Biochemist: The target is the mRNA interferase MazF from Paenibacillus: MGLQRITTLFMRGESYWVELPDGEGSEQEGERPVLIVSNDYGNTFSPVVNVVPMTLEAKKPIPTHALIESSLGLQTVLCEQVMTVDKSRLLSKHLIFSPEDMFKVDKALFNVFFYQGS

The starting binder is: SKERARRRFKLALSILADIEEGSNFERLKKEIKNDETMKRKIRKFVEAVEKGFDLTPEEQRGLERAEELVQ

A model of the two together, with the target as the first chain:
């Protein structure tokens, strides 16, 4: 049975490497870390998840960015770039966010929709 | 485009519904309690959604969360 593997595979607050399409002005390499922000019911039963990309590049501090410190250094979660991806694009696990890191992300996601004049 | 903006509004409602109830949403409510500029922006968002969108049940929950924030 693959049931147990499904229930532990993708969770809100887990970051994964993902293979992104070329040509969007992104970095030279095709793999990029993303954070899962969809709820765990959907993460279990849907073929897709909602994710936000992360970067090690220095970024302007704006309300839609969440700044996270990890063993790799300072990382920026670019919540304004939230997107839906098929689970098959998720590669290896990158990081697990603490509850306090997820609060910073939740605030930035909130600001995506209300700070930018939506 | 219009289509992209529409998808973005519907995604916003889903994300609002997904922000963990309890500490995170209640912390947001407290942070904006006296922020009239932010409340005005949220009210404009609610008006746009109510006038122009057919909502799924999940998106309706997100709308209810937005409405709570501006009370």
């Amino acid at each position: 049975m693959g049931l147990q593997r499904i229930t532990t595979l993708f969770m809100r607050g887990e970051s994964y490497w993902v293979e992104l399409p070329d040509g969007e002005g992104s970095e030279q390499e095709g793999e990029r870390p993303v954070l899962i922000v969809s709820n765990d019911y959907g993460n279990t039963f849907s073929p897709v998840v909602n994710v936000v990309p992360m970067t090690l590049e220095a970024k302007k501090p704006i309300p839609t960015h969440a700044l996270i410190e990890s063993s790799l250094g300072l990382q920026t979660v670019l919540c304004e770039q939230v997107m839906t991806v098929d689970k098959s694009r998720l590669l290896s696990k990158h990081l697990i966010f603490s509850p306090e890191d997820m609060f910073k992300v939740d605030k930035a996601l909130f600001n995506v929709f209300f700070y930018q004049g939506s | 485009s219009k289509e992209r903006a529409r998808r973005r509004f519907k995604l916003a409602l889903s994300i609002l519904a997904d922000i963990e109830e309890g500490s995170n949403f209640e912390r947001l409510k407290k942070e904006i309690k006296n922020d009239e500029t932010m409340k005005r922006k949220i009210r404009k968002f609610v008006e746009a959604v109510e006038k122009g969108f057919d909502l799924t049940p999940e998106e309706q929950r997100g709308l209810e969360r937005a409405e709570e924030l501006v009370q």

Structural biologist: Every structure and every effect on binding here is a computational prediction, not a measurement.

Biochemist: What's the likely effect of the first step, R27->K in the binder?

Structural biologist: No real change is predicted, so the starting design remains our template, the best so far. In binder helix 2, lysine keeps arginine's contact with target F103 but loses its salt bridge to target E100, which seems dispensable here.

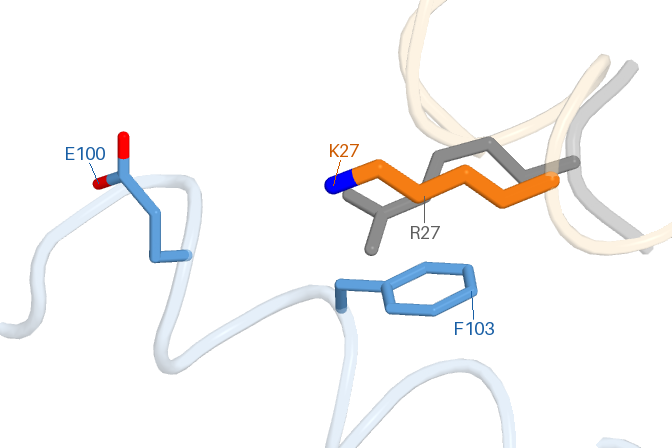
R27->K beside target E100 and F103, with the old side chain gray, the new one orange and target residues blue. In every panel, a dashed line is a polar contact in that particular model; the text counts only contacts that most of the models share.

Biochemist: Which binds more tightly, the L69->P variant or the template?

Structural biologist: The template, by prediction. L69 in helix 4 rests against target F110, while the proline variant cannot be placed reliably. Proline lacks a backbone amide hydrogen and may disrupt the helix.

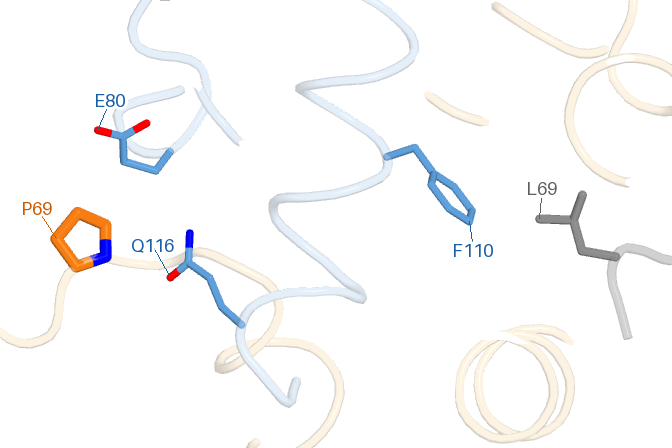
L69->P, overlaid on the template's pose, near target E80, F110 and Q116.

Biochemist: Would I15->Y + F45->L be worth keeping?

Structural biologist: No, predicted binding declines. Position 15 in helix 1 still meets target L109 and F113, and position 45 in helix 3 still meets target F114. The side chains may fit less well, but this step cannot separate their effects.

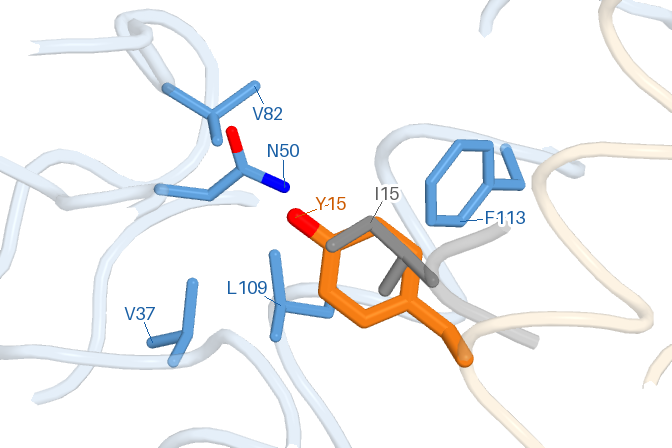
I15->Y among target V37, N50, V82, L109 and F113.

Biochemist: Does R61->I make the binder stickier?

Structural biologist: Yes, stickier in the model, and it enters the template. Neither residue at this helix 4 position touches the target consistently, so the effect is presumably indirect. Elsewhere, binder R8 gains a hydrogen bond to target V112's backbone and contact with target F113, while binder E31 reaches target F103.

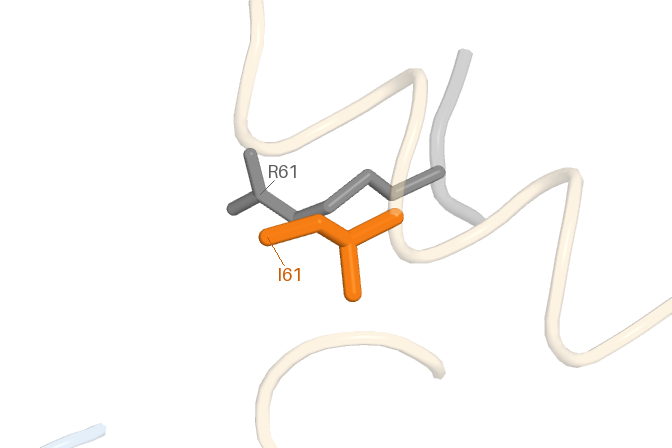
R61->I, with no target residue close enough to draw.

Biochemist: What should we expect from I15->Y alone?

Structural biologist: A predicted loss in binding. Tyrosine keeps target L109 and F113 and adds D106, but binder R8 loses its hold on target V112 and F113. The larger ring may nudge helix 1 out of position.

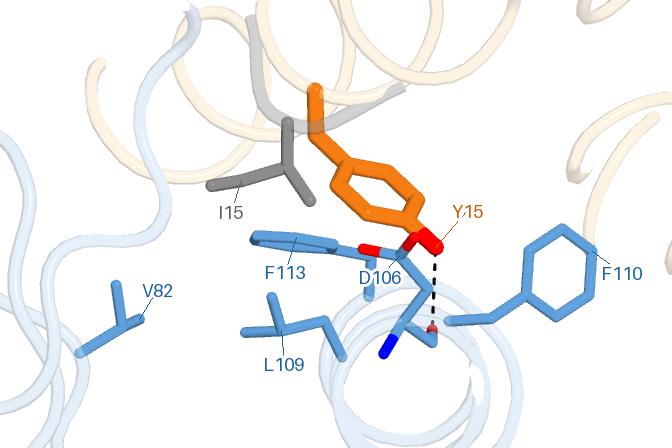
I15->Y among target V82, D106, L109, F110 and F113.

Biochemist: How does L16->S compare with the template?

Structural biologist: The template is predicted to bind far more tightly. L16 in helix 1 lies against target F110 and F114, and the serine variant has no dependable placement. A small polar side chain is probably a poor partner for those greasy rings.

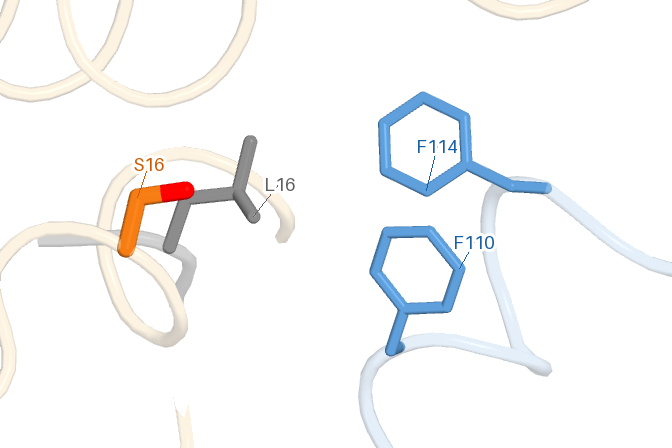
L16->S, overlaid on the template's pose, near target F110 and F114.

Biochemist: Is A12->M worth adopting?

Structural biologist: Not especially; computed binding barely changes. Both residues touch target F113 from helix 1. That helix gains contacts with target V37 and N50 but gives up others with F113 and F114, perhaps an even trade.

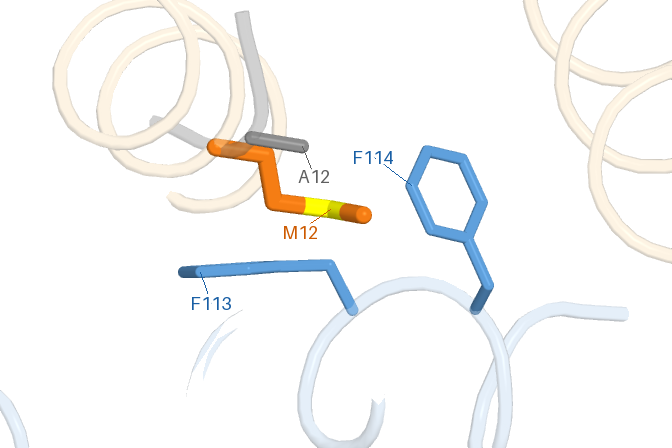
A12->M beside target F113 and F114.

Biochemist: Is the binder stickier with E31->N + F45->Y?

Structural biologist: No, it is modelled as far less sticky. E31 in helix 2 touches target F103 and forms a salt bridge with target K107; neutral asparagine only grazes that lysine. Binder Y45 keeps target F114 and adds a hydrogen bond to target F113's backbone. Losing the charge pair is a plausible cause, but either change could be responsible.

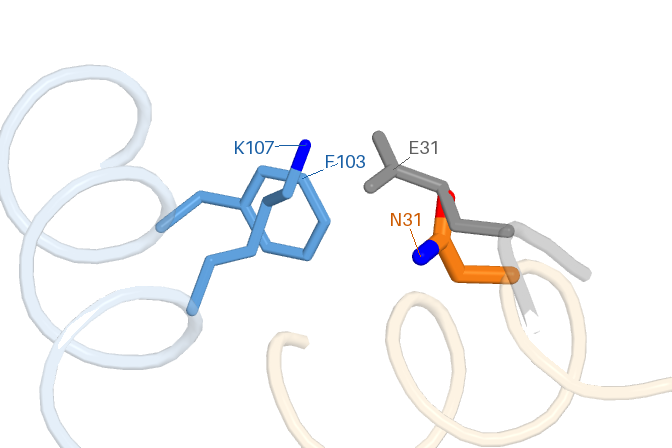
E31->N beside target F103 and K107.

Biochemist: What is D18->G likely to do?

Structural biologist: It gives a predicted gain in binding, and joins the template. D18 in helix 1 hydrogen-bonds to target R12 and N39, which glycine merely brushes. However, binder L11 gains target N50 and V82, and the backbone of binder S14 bonds to target N39. Removing the side chain may let the helix settle better.

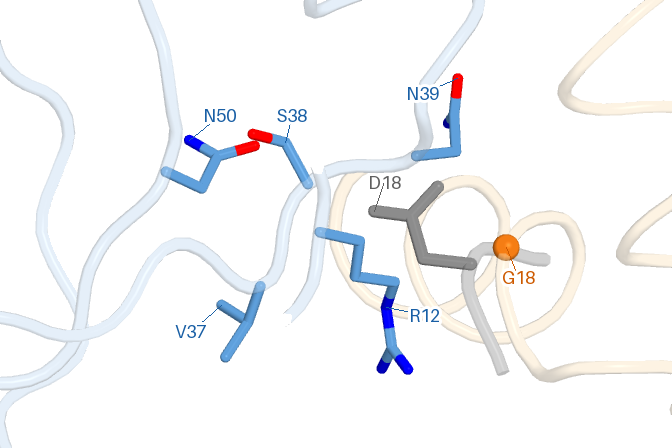
D18->G near target R12, V37, S38, N39 and N50.

Biochemist: Between R8->E + E58->Y and the template, which holds tighter?

Structural biologist: The prediction favors the template. Glutamate at 8 in helix 1 loses the bond to target V112's backbone and scarcely reaches target F113. Tyrosine at 58 in helix 4 stays against target N39 and Y41 but loses the hydrogen bond to N39. Either loss could matter.

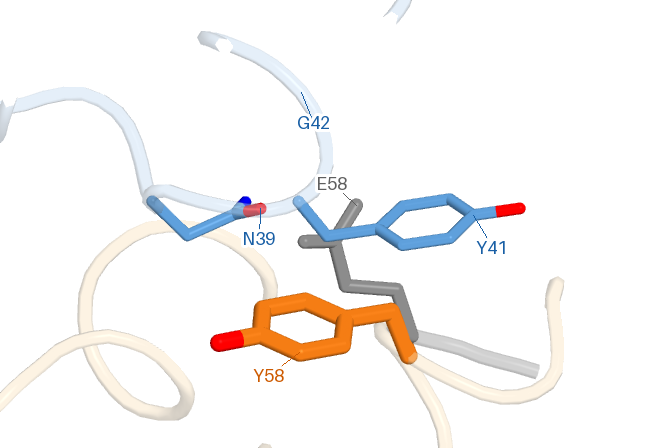
E58->Y near target N39, Y41 and G42.

Biochemist: Would you keep M38->V?

Structural biologist: No, expected binding hardly moves. From helix 3, methionine touches target F110, F114 and Y115, while the shorter valine misses F114. Binder I32 picks up target F110, which may help compensate.

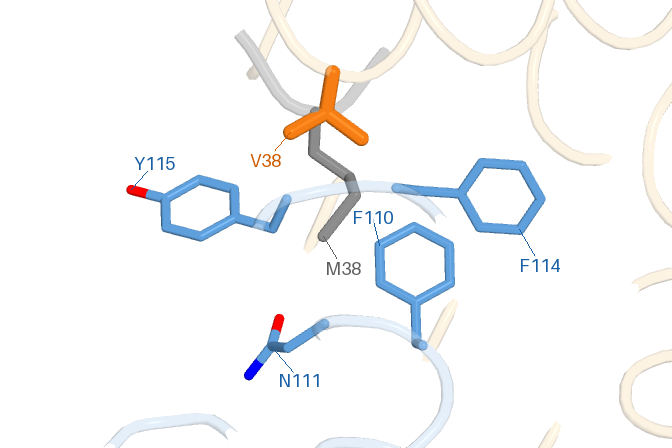
M38->V near target F110, N111, F114 and Y115.

Biochemist: Does the step I42->V add stickiness?

Structural biologist: No, it is predicted to be about equally sticky. Valine in helix 3 retains isoleucine's contacts with target F110 and F114, so a slightly smaller hydrophobic residue seems sufficient.

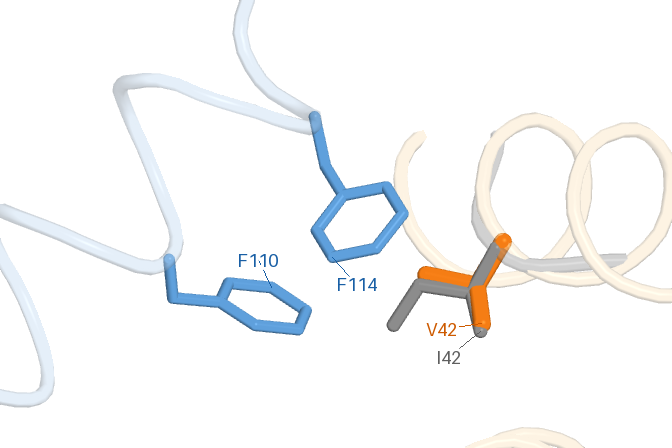
I42->V beside target F110 and F114.

Biochemist: What's the likely effect of R8->F + E58->I?

Structural biologist: A computed gain, and both go into the template. Binder F8 gives up arginine's hydrogen bond but lies against target V112 and F113. Binder I58 leaves target N39 and keeps Y41. The earlier pair at these positions also lost both hydrogen bonds, so hydrophobic fit may make the difference, though neither change can be credited alone.

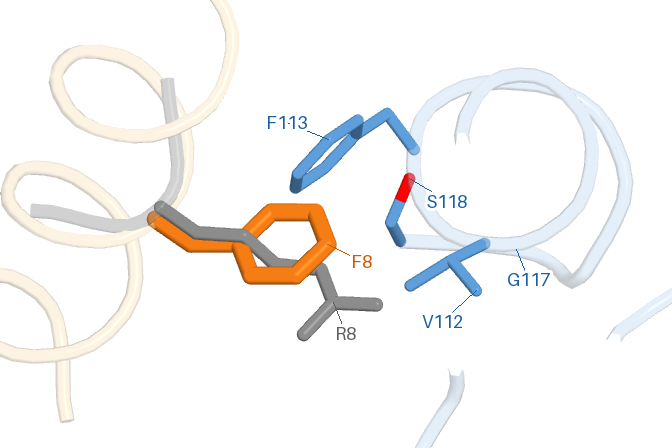
R8->F near target V112, F113, G117 and S118.

Biochemist: Which binds better, K41->R or the template?

Structural biologist: Neither; they look equivalent in the model. Both side chains extend from helix 3 along target F114 and Y115. Arginine adds a hydrogen bond to target S118, perhaps worth little at a flexible chain end.

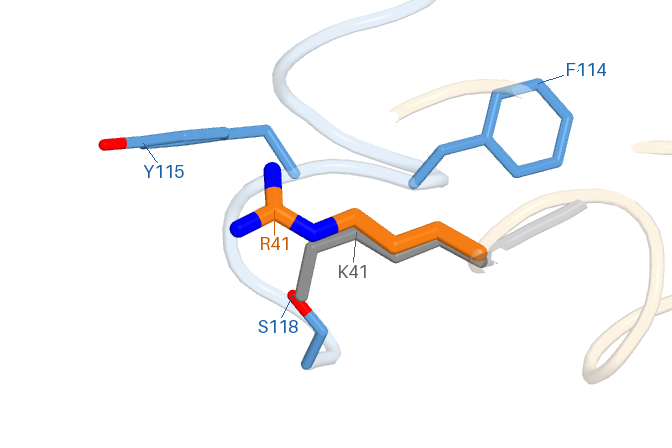
K41->R beside target F114, Y115 and S118.

Biochemist: Would A12->D be worth carrying forward?

Structural biologist: No, computed binding falls. Aspartate still touches target F113 and adds a hydrogen bond to target F114's backbone, but binder F8 and L11 lose F113, and F8 also loses target V112. Since methionine is tolerated here, charge seems a likelier problem than size.

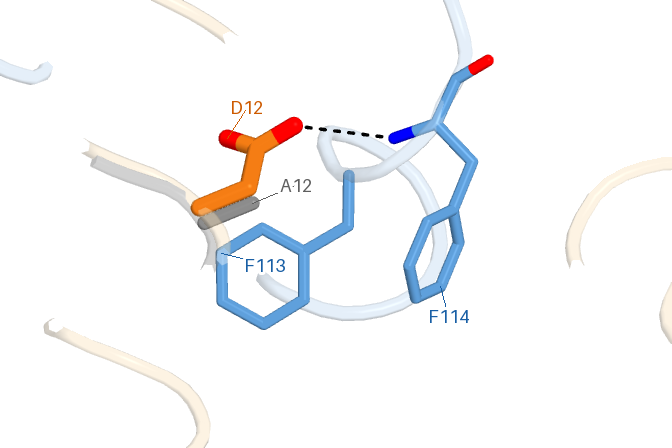
A12->D beside target F113 and F114.

Biochemist: Does R27->F make it stickier?

Structural biologist: No, less sticky by prediction. Phenylalanine keeps target F103 but forms no salt bridge with target E100, and binder L28 loses target K107. Lysine drops that bridge without penalty, so the bridge alone is an unlikely explanation; a rigid, uncharged ring may suit this spot poorly.

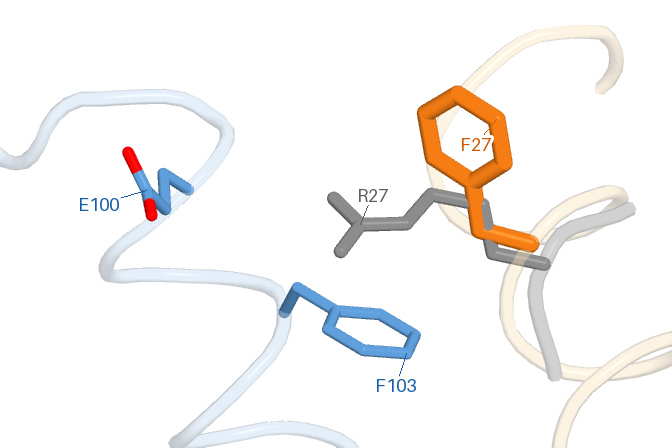
R27->F beside target E100 and F103.

Biochemist: Which design comes out best overall?

Structural biologist: The one carrying R8->F + D18->G + E58->I + R61->I, predicted to bind far better than the start, with a confidently modelled interface. Its sequence is: SKERARRFFKLALSILAGIEEGSNFERLKKEIKNDETMKRKIRKFVEAVEKGFDLTPIEQIGLERAEELVQ

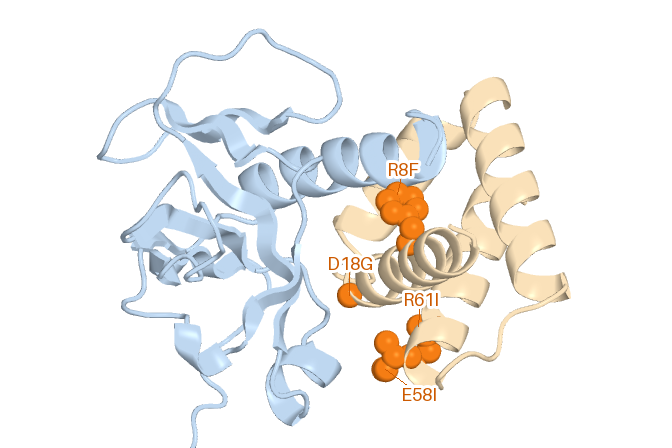
The final complex, with the target pale blue, the binder pale orange and side chains that differ from the start as orange spheres.

Biochemist: So what does this target want from a binder?

Structural biologist: The predictions favor hydrophobic cover for its helical F110, F113 and F114. On the binder, L11, A12 and I15 meet F113; L16, I19, L28 and L69 meet F110; and M38, I42 and F45 meet F114. Valine is tolerated at 38 or 42, and methionine at 12.

Around that core, they favor binder F8 and I58 as a pair, against target V112, F113 and Y41, plus glycine at 18 and isoleucine at 61. Keeping arginine or lysine at 27, and E31 opposite target K107, looks prudent.

They disfavor aspartate at binder position 12, tyrosine at 15, serine at 16, phenylalanine at 27 and proline at 69, along with the pairs E31->N + F45->Y and R8->E + E58->Y. An extra hydrogen bond does not by itself improve predicted binding; preserving the hydrophobic fit appears to matter more.